# Reading a Minibinder Interface, Change by Change

The target is NADH dehydrogenase [ubiquinone] 1 alpha subcomplex assembly factor 3 from *Micromonas*, a protein that helps assemble respiratory complex I. The binder is a minibinder of 69 residues. Every structure and every binding outcome described here comes from computer prediction, not from laboratory measurement.

Target sequence: MGAGGSSVIDTYTERGFVVGGVEHRGSVFLYQDMTLLWKVKDIAEVTQASLTAAHALRPPPDLLIVGCGARIGALPRETAEFFRDGETAVEVLDTPNAVATYNILVQEGRSVAAAMILPRTEG

Starting binder sequence: MKYEVFKINDDSVLIRLPDYGNLLFELTRTKDGYEFEIDYQSERALKYRDIVKDFVSKNGKKILEEALQ

This is the structural model for those sequences.
Amino acid sequence: MGAGGSSVIDTYTERGFVVGGVEHRGSVFLYQDMTLLWKVKDIAEVTQASLTAAHALRPPPDLLIVGCGARIGALPRETAEFFRDGETAVEVLDTPNAVATYNILVQEGRSVAAAMILPRTEG
Amino acid sequence: MKYEVFKINDDSVLIRLPDYGNLLFELTRTKDGYEFEIDYQSERALKYRDIVKDFVSKNGKKILEEALQ
């Protein structure tokens, strides 16, 4: 369990993320003490629909960090527009930087969720 | 009981239980019925796991049919 009841990401591999000492195979979505498996493998698959969990969170987080894989990419335009006027800001980083940033913000007690794609070099 | 349903895709929904810590879990339609996914490492999910299991057994099929057609 992370600081303030929020889980930190202990480590990750090409196969999964270790959260709270437990390996989750595949991409993950994190908020507070909850970890959900996420069926997104590539930034192009990050849509309003695949980020439904971000819309469902209560209280809404101030920030959603999206780890987009091994290399930096951008959200599809429609997805970015969907979040532009909402309560949750979205920050896209390559997954190694997203993990580091998420863990720092959780440890600082910030209101943050994460959607993390594995940092694979190919599909 | 209060709950909210959020469609994820053609086979799955997320369900939020406001009265049980805003617990969020996934319910997926399969060929033979349904499966649900809950994070057993979450204190919130562990505390309410029997409530979630009972809720899904009573409501899961109906929710999936209504949300997914």

## The site

The target offers a mostly greasy surface with polar edges. Its helices supply A49, T52, A53, H55 and A56, and its strands supply V22, H24, M34, T35, L36 and L37. K39 and R58, both positively charged, lie in loops.

In the starting binder, F6 on the first strand rests against the target's T52, H55 and A56. L14 on the second strand covers T52 and A53, and L24 on the third strand covers M34, L36 and A56. Polar contacts surround this core: N22 hydrogen-bonds to the backbone of R58, the loop residue D39 to the backbone of T35, and R44, on the first helix, forms a salt bridge with D33.

Each step below starts from the parent sequence, the best predicted design at that point. A change is carried forward only if it improves on that parent.

## Step 1: R to F at position 16, and D to E at position 39

Together these changes are predicted to be strongly deleterious, so the parent sequence stays. In the parent, R16 lies against the target's R58, a pairing of like charges, while the side chain of D39 hydrogen-bonds to the backbone of T35. With both changes, the model finds no reliable placement for the binder. E keeps the negative charge of D but is longer, which may suit this tight loop less well; the pair does not show which change matters more.

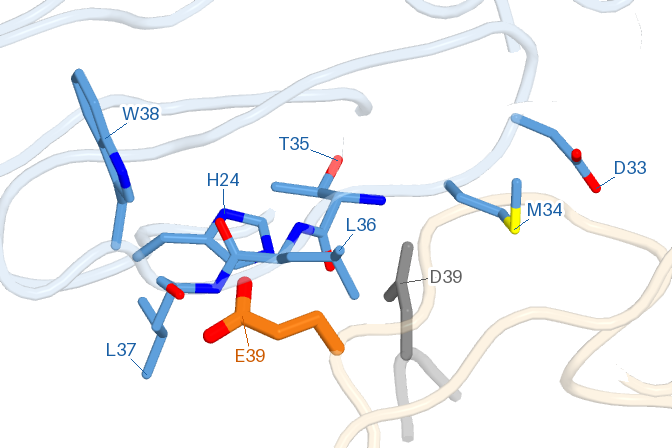
Close-up of D to E at position 39, laid onto the parent pose, with the old side chain in gray, the new one in orange and the target's residues, including T35 and L37, in blue. In every panel, a dashed line is a polar contact in that particular model; the text counts only contacts that most of the models share.

## Step 2: F to W at position 6, and R to V at position 44

The predicted effect is strongly negative, and neither change is kept. F6 sits on the target's T52, H55 and A56, and R44 holds D33 through a salt bridge and hydrogen bonds. W is aromatic like F but bulkier, and V cannot form a salt bridge. Either loss could contribute to the unreliable pose that results, and the step cannot separate them.

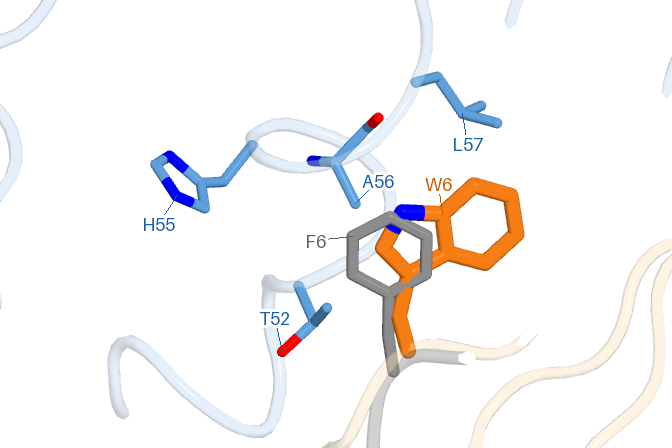
Close-up of F to W at position 6, beside the target's T52, H55, A56 and L57.

## Step 3: R to Y at position 16, and D to W at position 39

This pair makes a much poorer predicted binder, and the parent sequence is unchanged. The same two positions are involved as in step 1: R16 beside the target's R58, and D39 bonded to the backbone of T35. Once again no trustworthy pose emerges. W is far larger than D and lacks its charge, so crowding in the loop is a plausible cause, though the change at position 16 may share the blame.

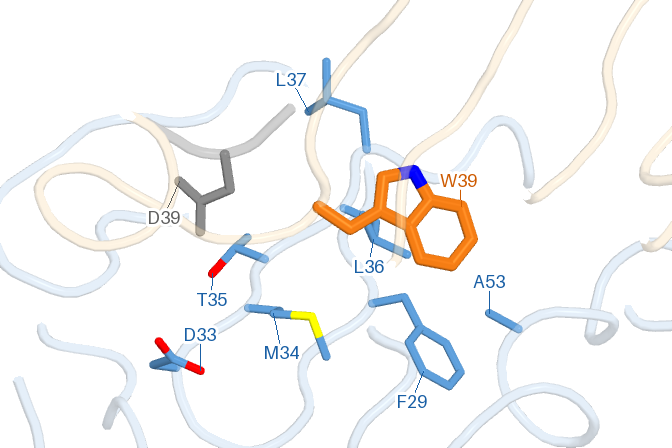
Close-up of D to W at position 39, laid onto the parent pose, near the target's M34, T35, L36 and L37.

## Step 4: L to A at position 24

On its own, this change is predicted to weaken binding severely, and it is dropped. L24 sits in the middle of the third strand and covers the target's M34, L36 and A56. A is still nonpolar but much smaller, so it probably leaves part of that greasy surface unfilled. The model no longer places the binder with confidence.

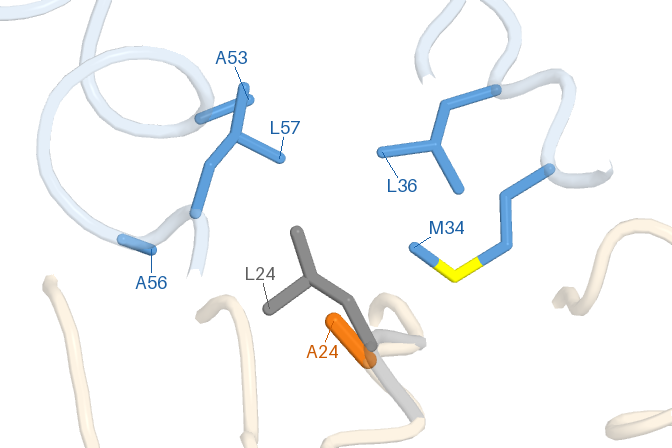
Close-up of L to A at position 24, laid onto the parent pose, near the target's M34, L36, A53 and A56.

## Step 5: L to M at position 23, and R to L at position 44

The pair is predicted to be strongly deleterious, so the parent carries on as before. L23 makes only slight contact with the target's M34, whereas R44 has a salt bridge and hydrogen bonds at D33 and another hydrogen bond to Q32. L cannot replace those charged contacts, which may explain the lost pose. Even so, the two changes were made together, and neither can be blamed alone.

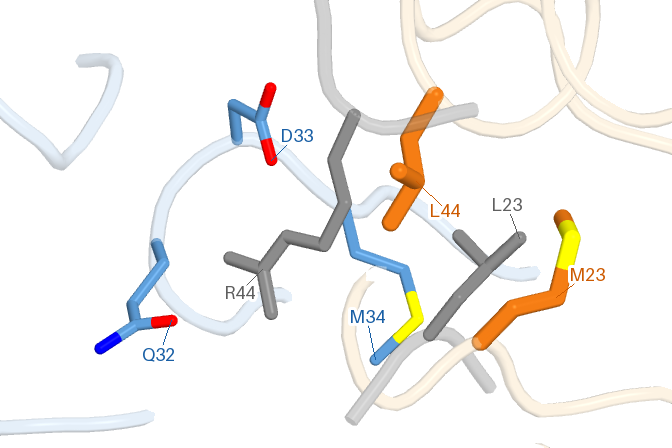
Close-up of L to M at position 23 and R to L at position 44, with the target's Q32, D33 and M34.

## Step 6: N to K at position 22, and Q to M at position 41

These changes give a far poorer predicted binder and are not kept. N22 hydrogen-bonds to the backbone of the target's R58, and Q41, in the loop before the helix, lies against V22. K at position 22 puts a positive charge near the positive R58, a likely source of repulsion. The model cannot settle on a pose, and the part played by M at position 41 stays unknown.

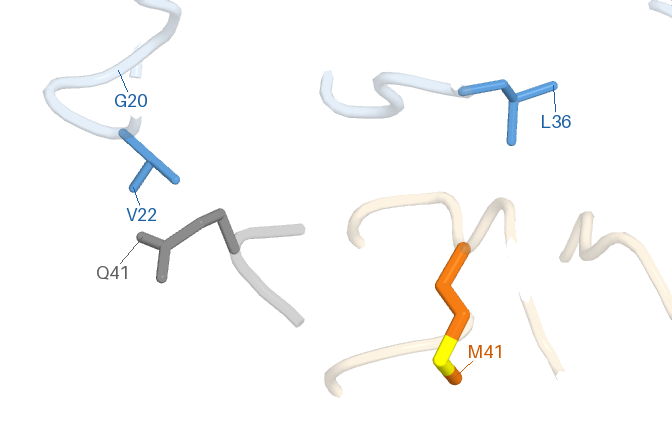
Close-up of Q to M at position 41, laid onto the parent pose, near the target's G20, V22 and L36.

## Step 7: F to M at position 6, and I to M at position 8

The predicted effect is negative, and the parent sequence is retained. Here the pose survives. M6 touches the same target residues as F6 did, T52, H55 and A56, and M8 rests on T52, where I8 made only light contact with A49 and T52. The contact list therefore does not explain the loss. One possibility is that flexible M side chains fill the site less well than F and I.

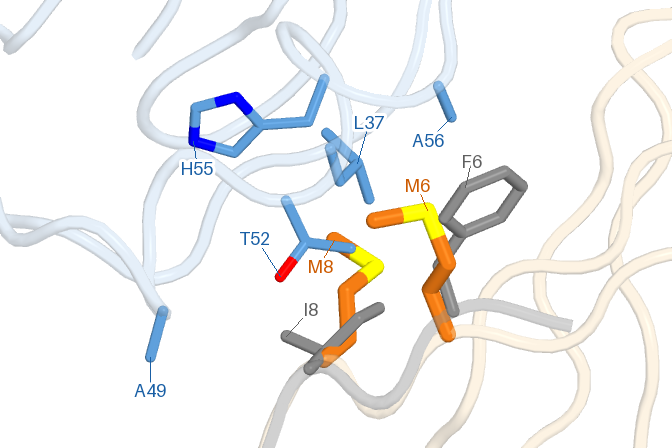
Close-up of F to M at position 6 and I to M at position 8, with the target's A49, T52, H55 and A56.

## Step 8: F to L at position 6

This single change is also predicted to be deleterious, and F stays. L is greasy, as F is, but it has no aromatic ring and is smaller. Against the target's T52, H55 and A56, that difference appears to matter, since the model loses its confident placement of the binder.

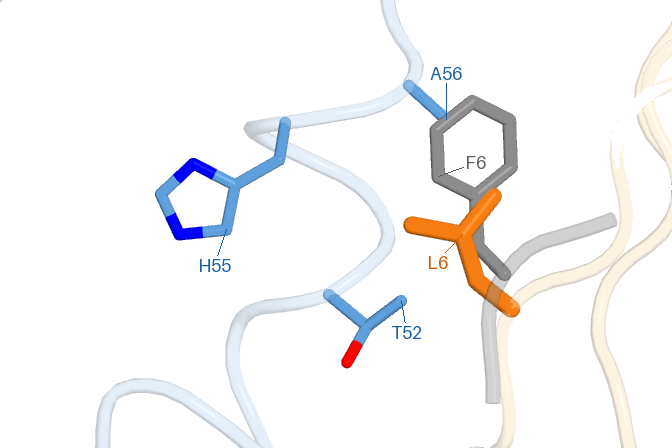
Close-up of F to L at position 6, with the target's T52, H55 and A56.

## Step 9: L to N at position 24, and Q to R at position 41

Predicted binding weakens greatly with this pair, and the parent is unchanged. N is polar and replaces the L that covers the target's M34, L36 and A56, a poor match for a greasy patch. R at position 41 adds bulk and charge beside V22. No dependable pose remains, and the pair leaves the separate effects unresolved.

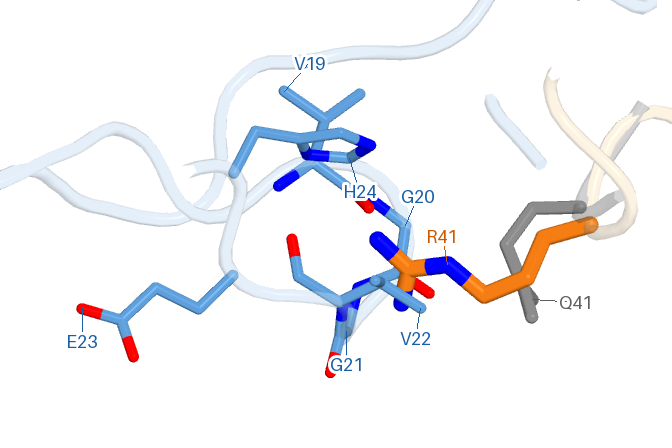
Close-up of Q to R at position 41, laid onto the parent pose, near the target's V22, E23 and H24.

## Step 10: L to Y at position 23

The predicted effect is neutral, so the change is not carried forward. Y23 rests more fully on the target's M34 than L23 did, and R16 gains a hydrogen bond to the backbone of A56. These extra contacts bring no predicted benefit, perhaps because position 23 lies at the margin of the interface.

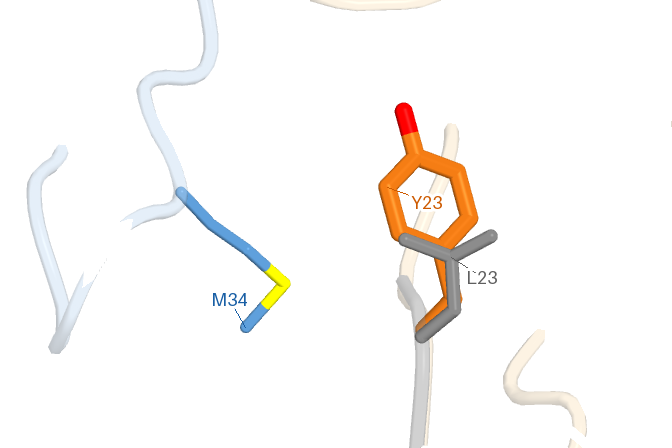
Close-up of L to Y at position 23, beside the target's M34.

## Step 11: E to V at position 37

Swapping this residue on the fourth strand makes no real difference to predicted binding, and E stays. In this parent, E37 only grazes the target's L37, and V37 has no lasting contact at all. With so little to lose, a neutral result is unsurprising.

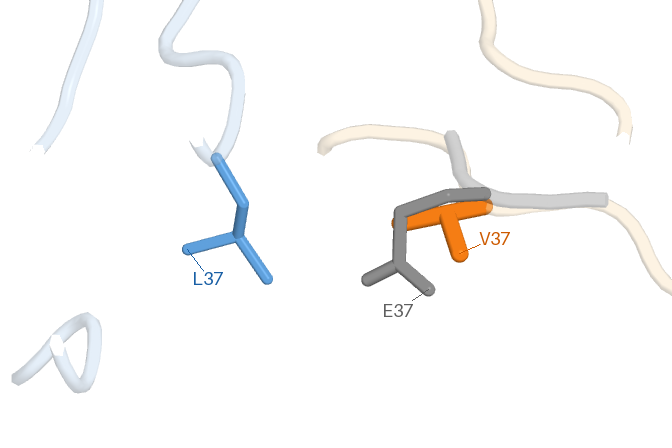
Close-up of E to V at position 37, near the target's L37.

## Step 12: D to P at position 39, and Q to N at position 41

The pair is predicted to be beneficial, and both changes enter the parent sequence. D39's hydrogen bond to T35 is gone; instead, the backbone of P39 pairs with the backbone of the target's L37. N41 exchanges Q41's contact with V22 for a hydrogen bond to H24.

The binder also shifts on the target. I8 now rests on A49 and T52, while F6 lets go of T52 but keeps H55 and A56. P is rigid, which may help hold the loop in place, but the step does not show how much each change contributes.

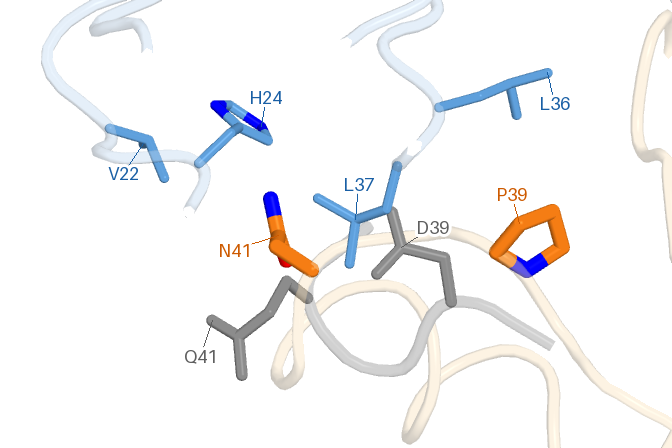
Close-up of D to P at position 39 and Q to N at position 41, with the old binder laid onto the new pose, near the target's V22, H24, L36 and L37.

## Step 13: E to D at position 37

Against the new parent, this change is predicted to be neutral, and it is not kept. E37 now forms a salt bridge with the target's K39. D has the same charge on a shorter side chain and only just reaches K39. The salt bridge seems to add little to predicted binding here.

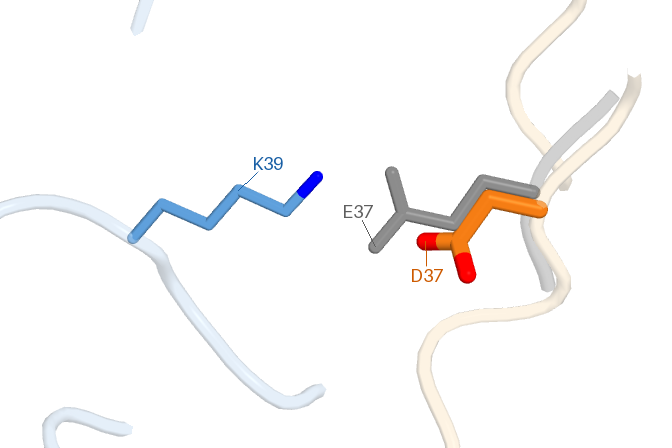
Close-up of E to D at position 37, beside the target's K39.

## Step 14: L to F at position 24

Predicted binding is about equal to the parent's, so L remains. In the shifted pose L24 covers the target's M34 and A53, while the larger F24 spreads over M34, L36, A56 and L57. In exchange, N22 loses its contact with L57. The gains and losses may simply balance; what is clear is that this position tolerates a large greasy side chain.

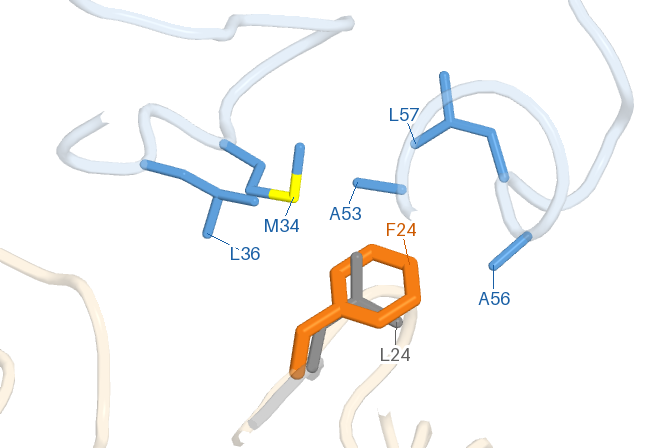
Close-up of L to F at position 24, with the target's M34, L36, A53, A56 and L57.

## Step 15: F to Y at position 6, and L to I at position 14

This is a poorer predicted binder, and neither change is kept. Y6 holds H55 and A56 and even adds a hydrogen bond to the target's R58, while I14 covers T52 and A53 just as L14 did. The contacts do not account for the drop. Possibly the polar hydroxyl of Y is costly in a greasy spot, but the altered shape at position 14 could matter as well.

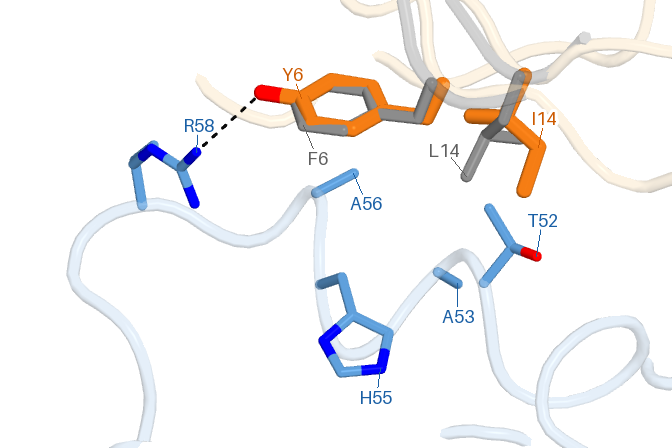
Close-up of F to Y at position 6 and L to I at position 14, with the target's T52, A53, H55, A56 and R58.

## Step 16: R to I at position 44

Made alone, this change is predicted to strengthen binding, and I44 joins the parent sequence. R44 has one hydrogen bond here, to the backbone of the target's D33, and I44 has no steady contact with the target. The benefit must therefore arise elsewhere. E4 gains a salt bridge with R58, and L24 moves from A53 to A56, but whether these shifts cause the improvement is uncertain.

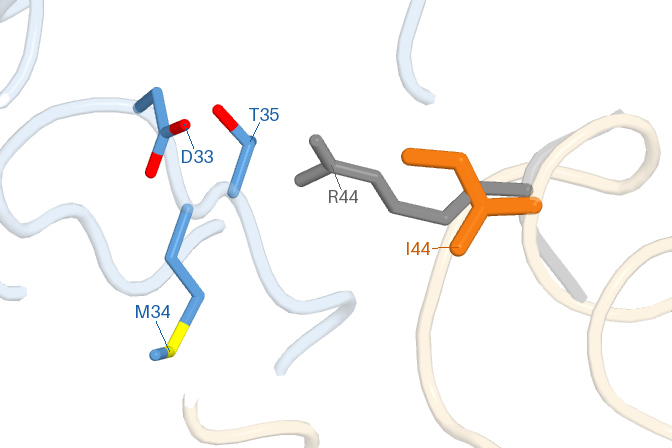
Close-up of R to I at position 44, near the target's D33, M34 and T35.

## Step 17: E to D at position 37, and E to K at position 43

The predicted effect is strongly negative, and the parent stays as it was. E37 has its salt bridge with the target's K39, while E43, on the first helix, has no steady contact. E to D at position 37 was neutral by itself in the previous parent, so suspicion falls on K43, which reverses a charge, or on the combination. The contacts do not say why the pose is lost.

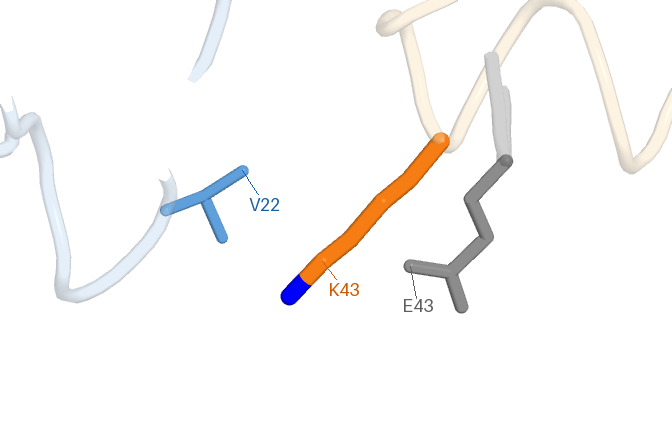
Close-up of E to K at position 43, laid onto the parent pose, near the target's V22.

## Step 18: K to E at position 7, and L to V at position 14

Together these changes are predicted to be strongly deleterious, and they are set aside. K7 has only a faint contact with the target's T52, but L14 covers T52 and A53. V is smaller than L and may fill that spot less completely, while E reverses the charge at position 7. The model gives no firm pose, and the pair does not reveal which change does the damage.

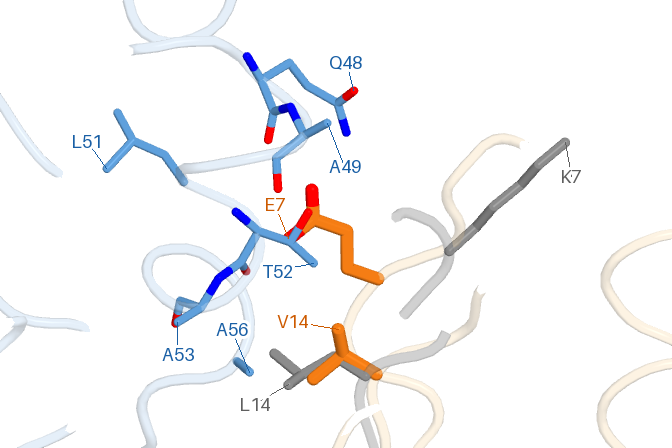
Close-up of K to E at position 7 and L to V at position 14, laid onto the parent pose, near the target's A49, T52, A53 and A56.

## Step 19: F to E at position 6

This single change makes a far poorer predicted binder, and F6 stays. It replaces an aromatic side chain resting on the target's H55 and A56 with a charged one. A charge is poorly suited to a greasy contact, and the nearby positive R58 evidently does not make up for it in the model, which loses a confident pose.

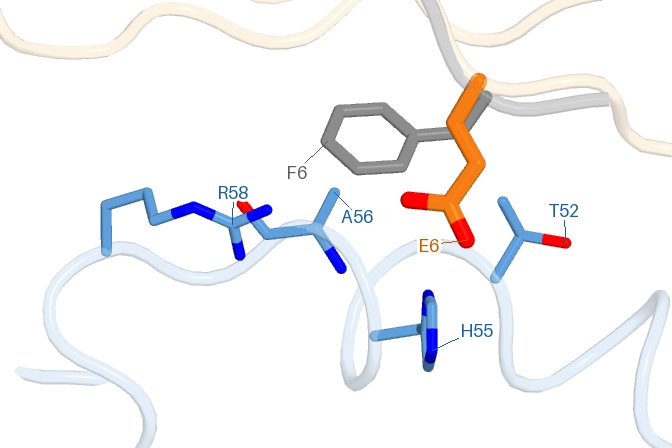
Close-up of F to E at position 6, with the target's T52, H55, A56 and R58.

## The best design

The best predicted design is the parent sequence after step 16. It differs from the start by D to P at position 39, Q to N at position 41 and R to I at position 44, and it is a far better predicted binder than the starting sequence.

Final binder sequence: MKYEVFKINDDSVLIRLPDYGNLLFELTRTKDGYEFEIPYNSEIALKYRDIVKDFVSKNGKKILEEALQ

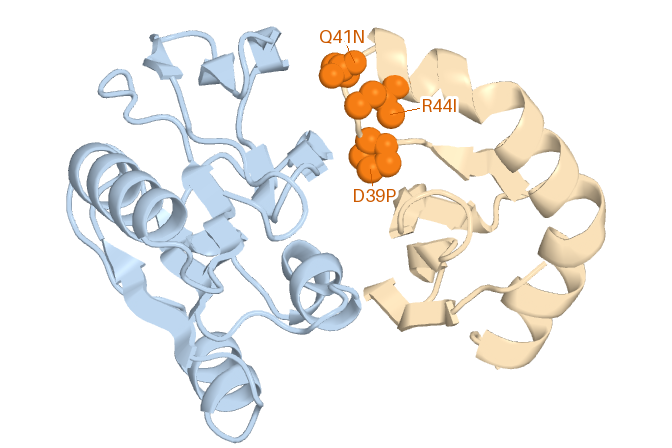
The whole final complex, with the target in pale blue, the binder in pale orange and the side chains that differ from the start shown as orange spheres.

## What this target wants from a binder

The predictions favor a greasy core with an aromatic anchor. At position 6, facing the target's H55 and A56, F is preferred: L and E each do worse alone, and W, M and Y do worse in pairs. Position 24, over M34 and A56, needs a large nonpolar side chain. L and F perform about equally, A fails, and N fails alongside another change. L14, on T52 and A53, is best left alone, although I and V were tried only with partners.

In the loop, P39 and N41 are favored as a pair, with backbone pairing to L37 and a hydrogen bond to H24. E and W at position 39, and M and R at position 41, all appear in failed pairs.

At the edges, the predictions are more forgiving. Position 37 accepts E, D or V when changed alone, and position 23 accepts L or Y. At position 44, I helps once P39 and N41 are present, but V and L appear in failed pairs in the earlier parent, so this is not a general rule for greasy residues there.

The main things to avoid are shrinking or adding polarity to the greasy core, and placing new positive charge near R58 without good reason. That last caution rests on a paired change and remains tentative.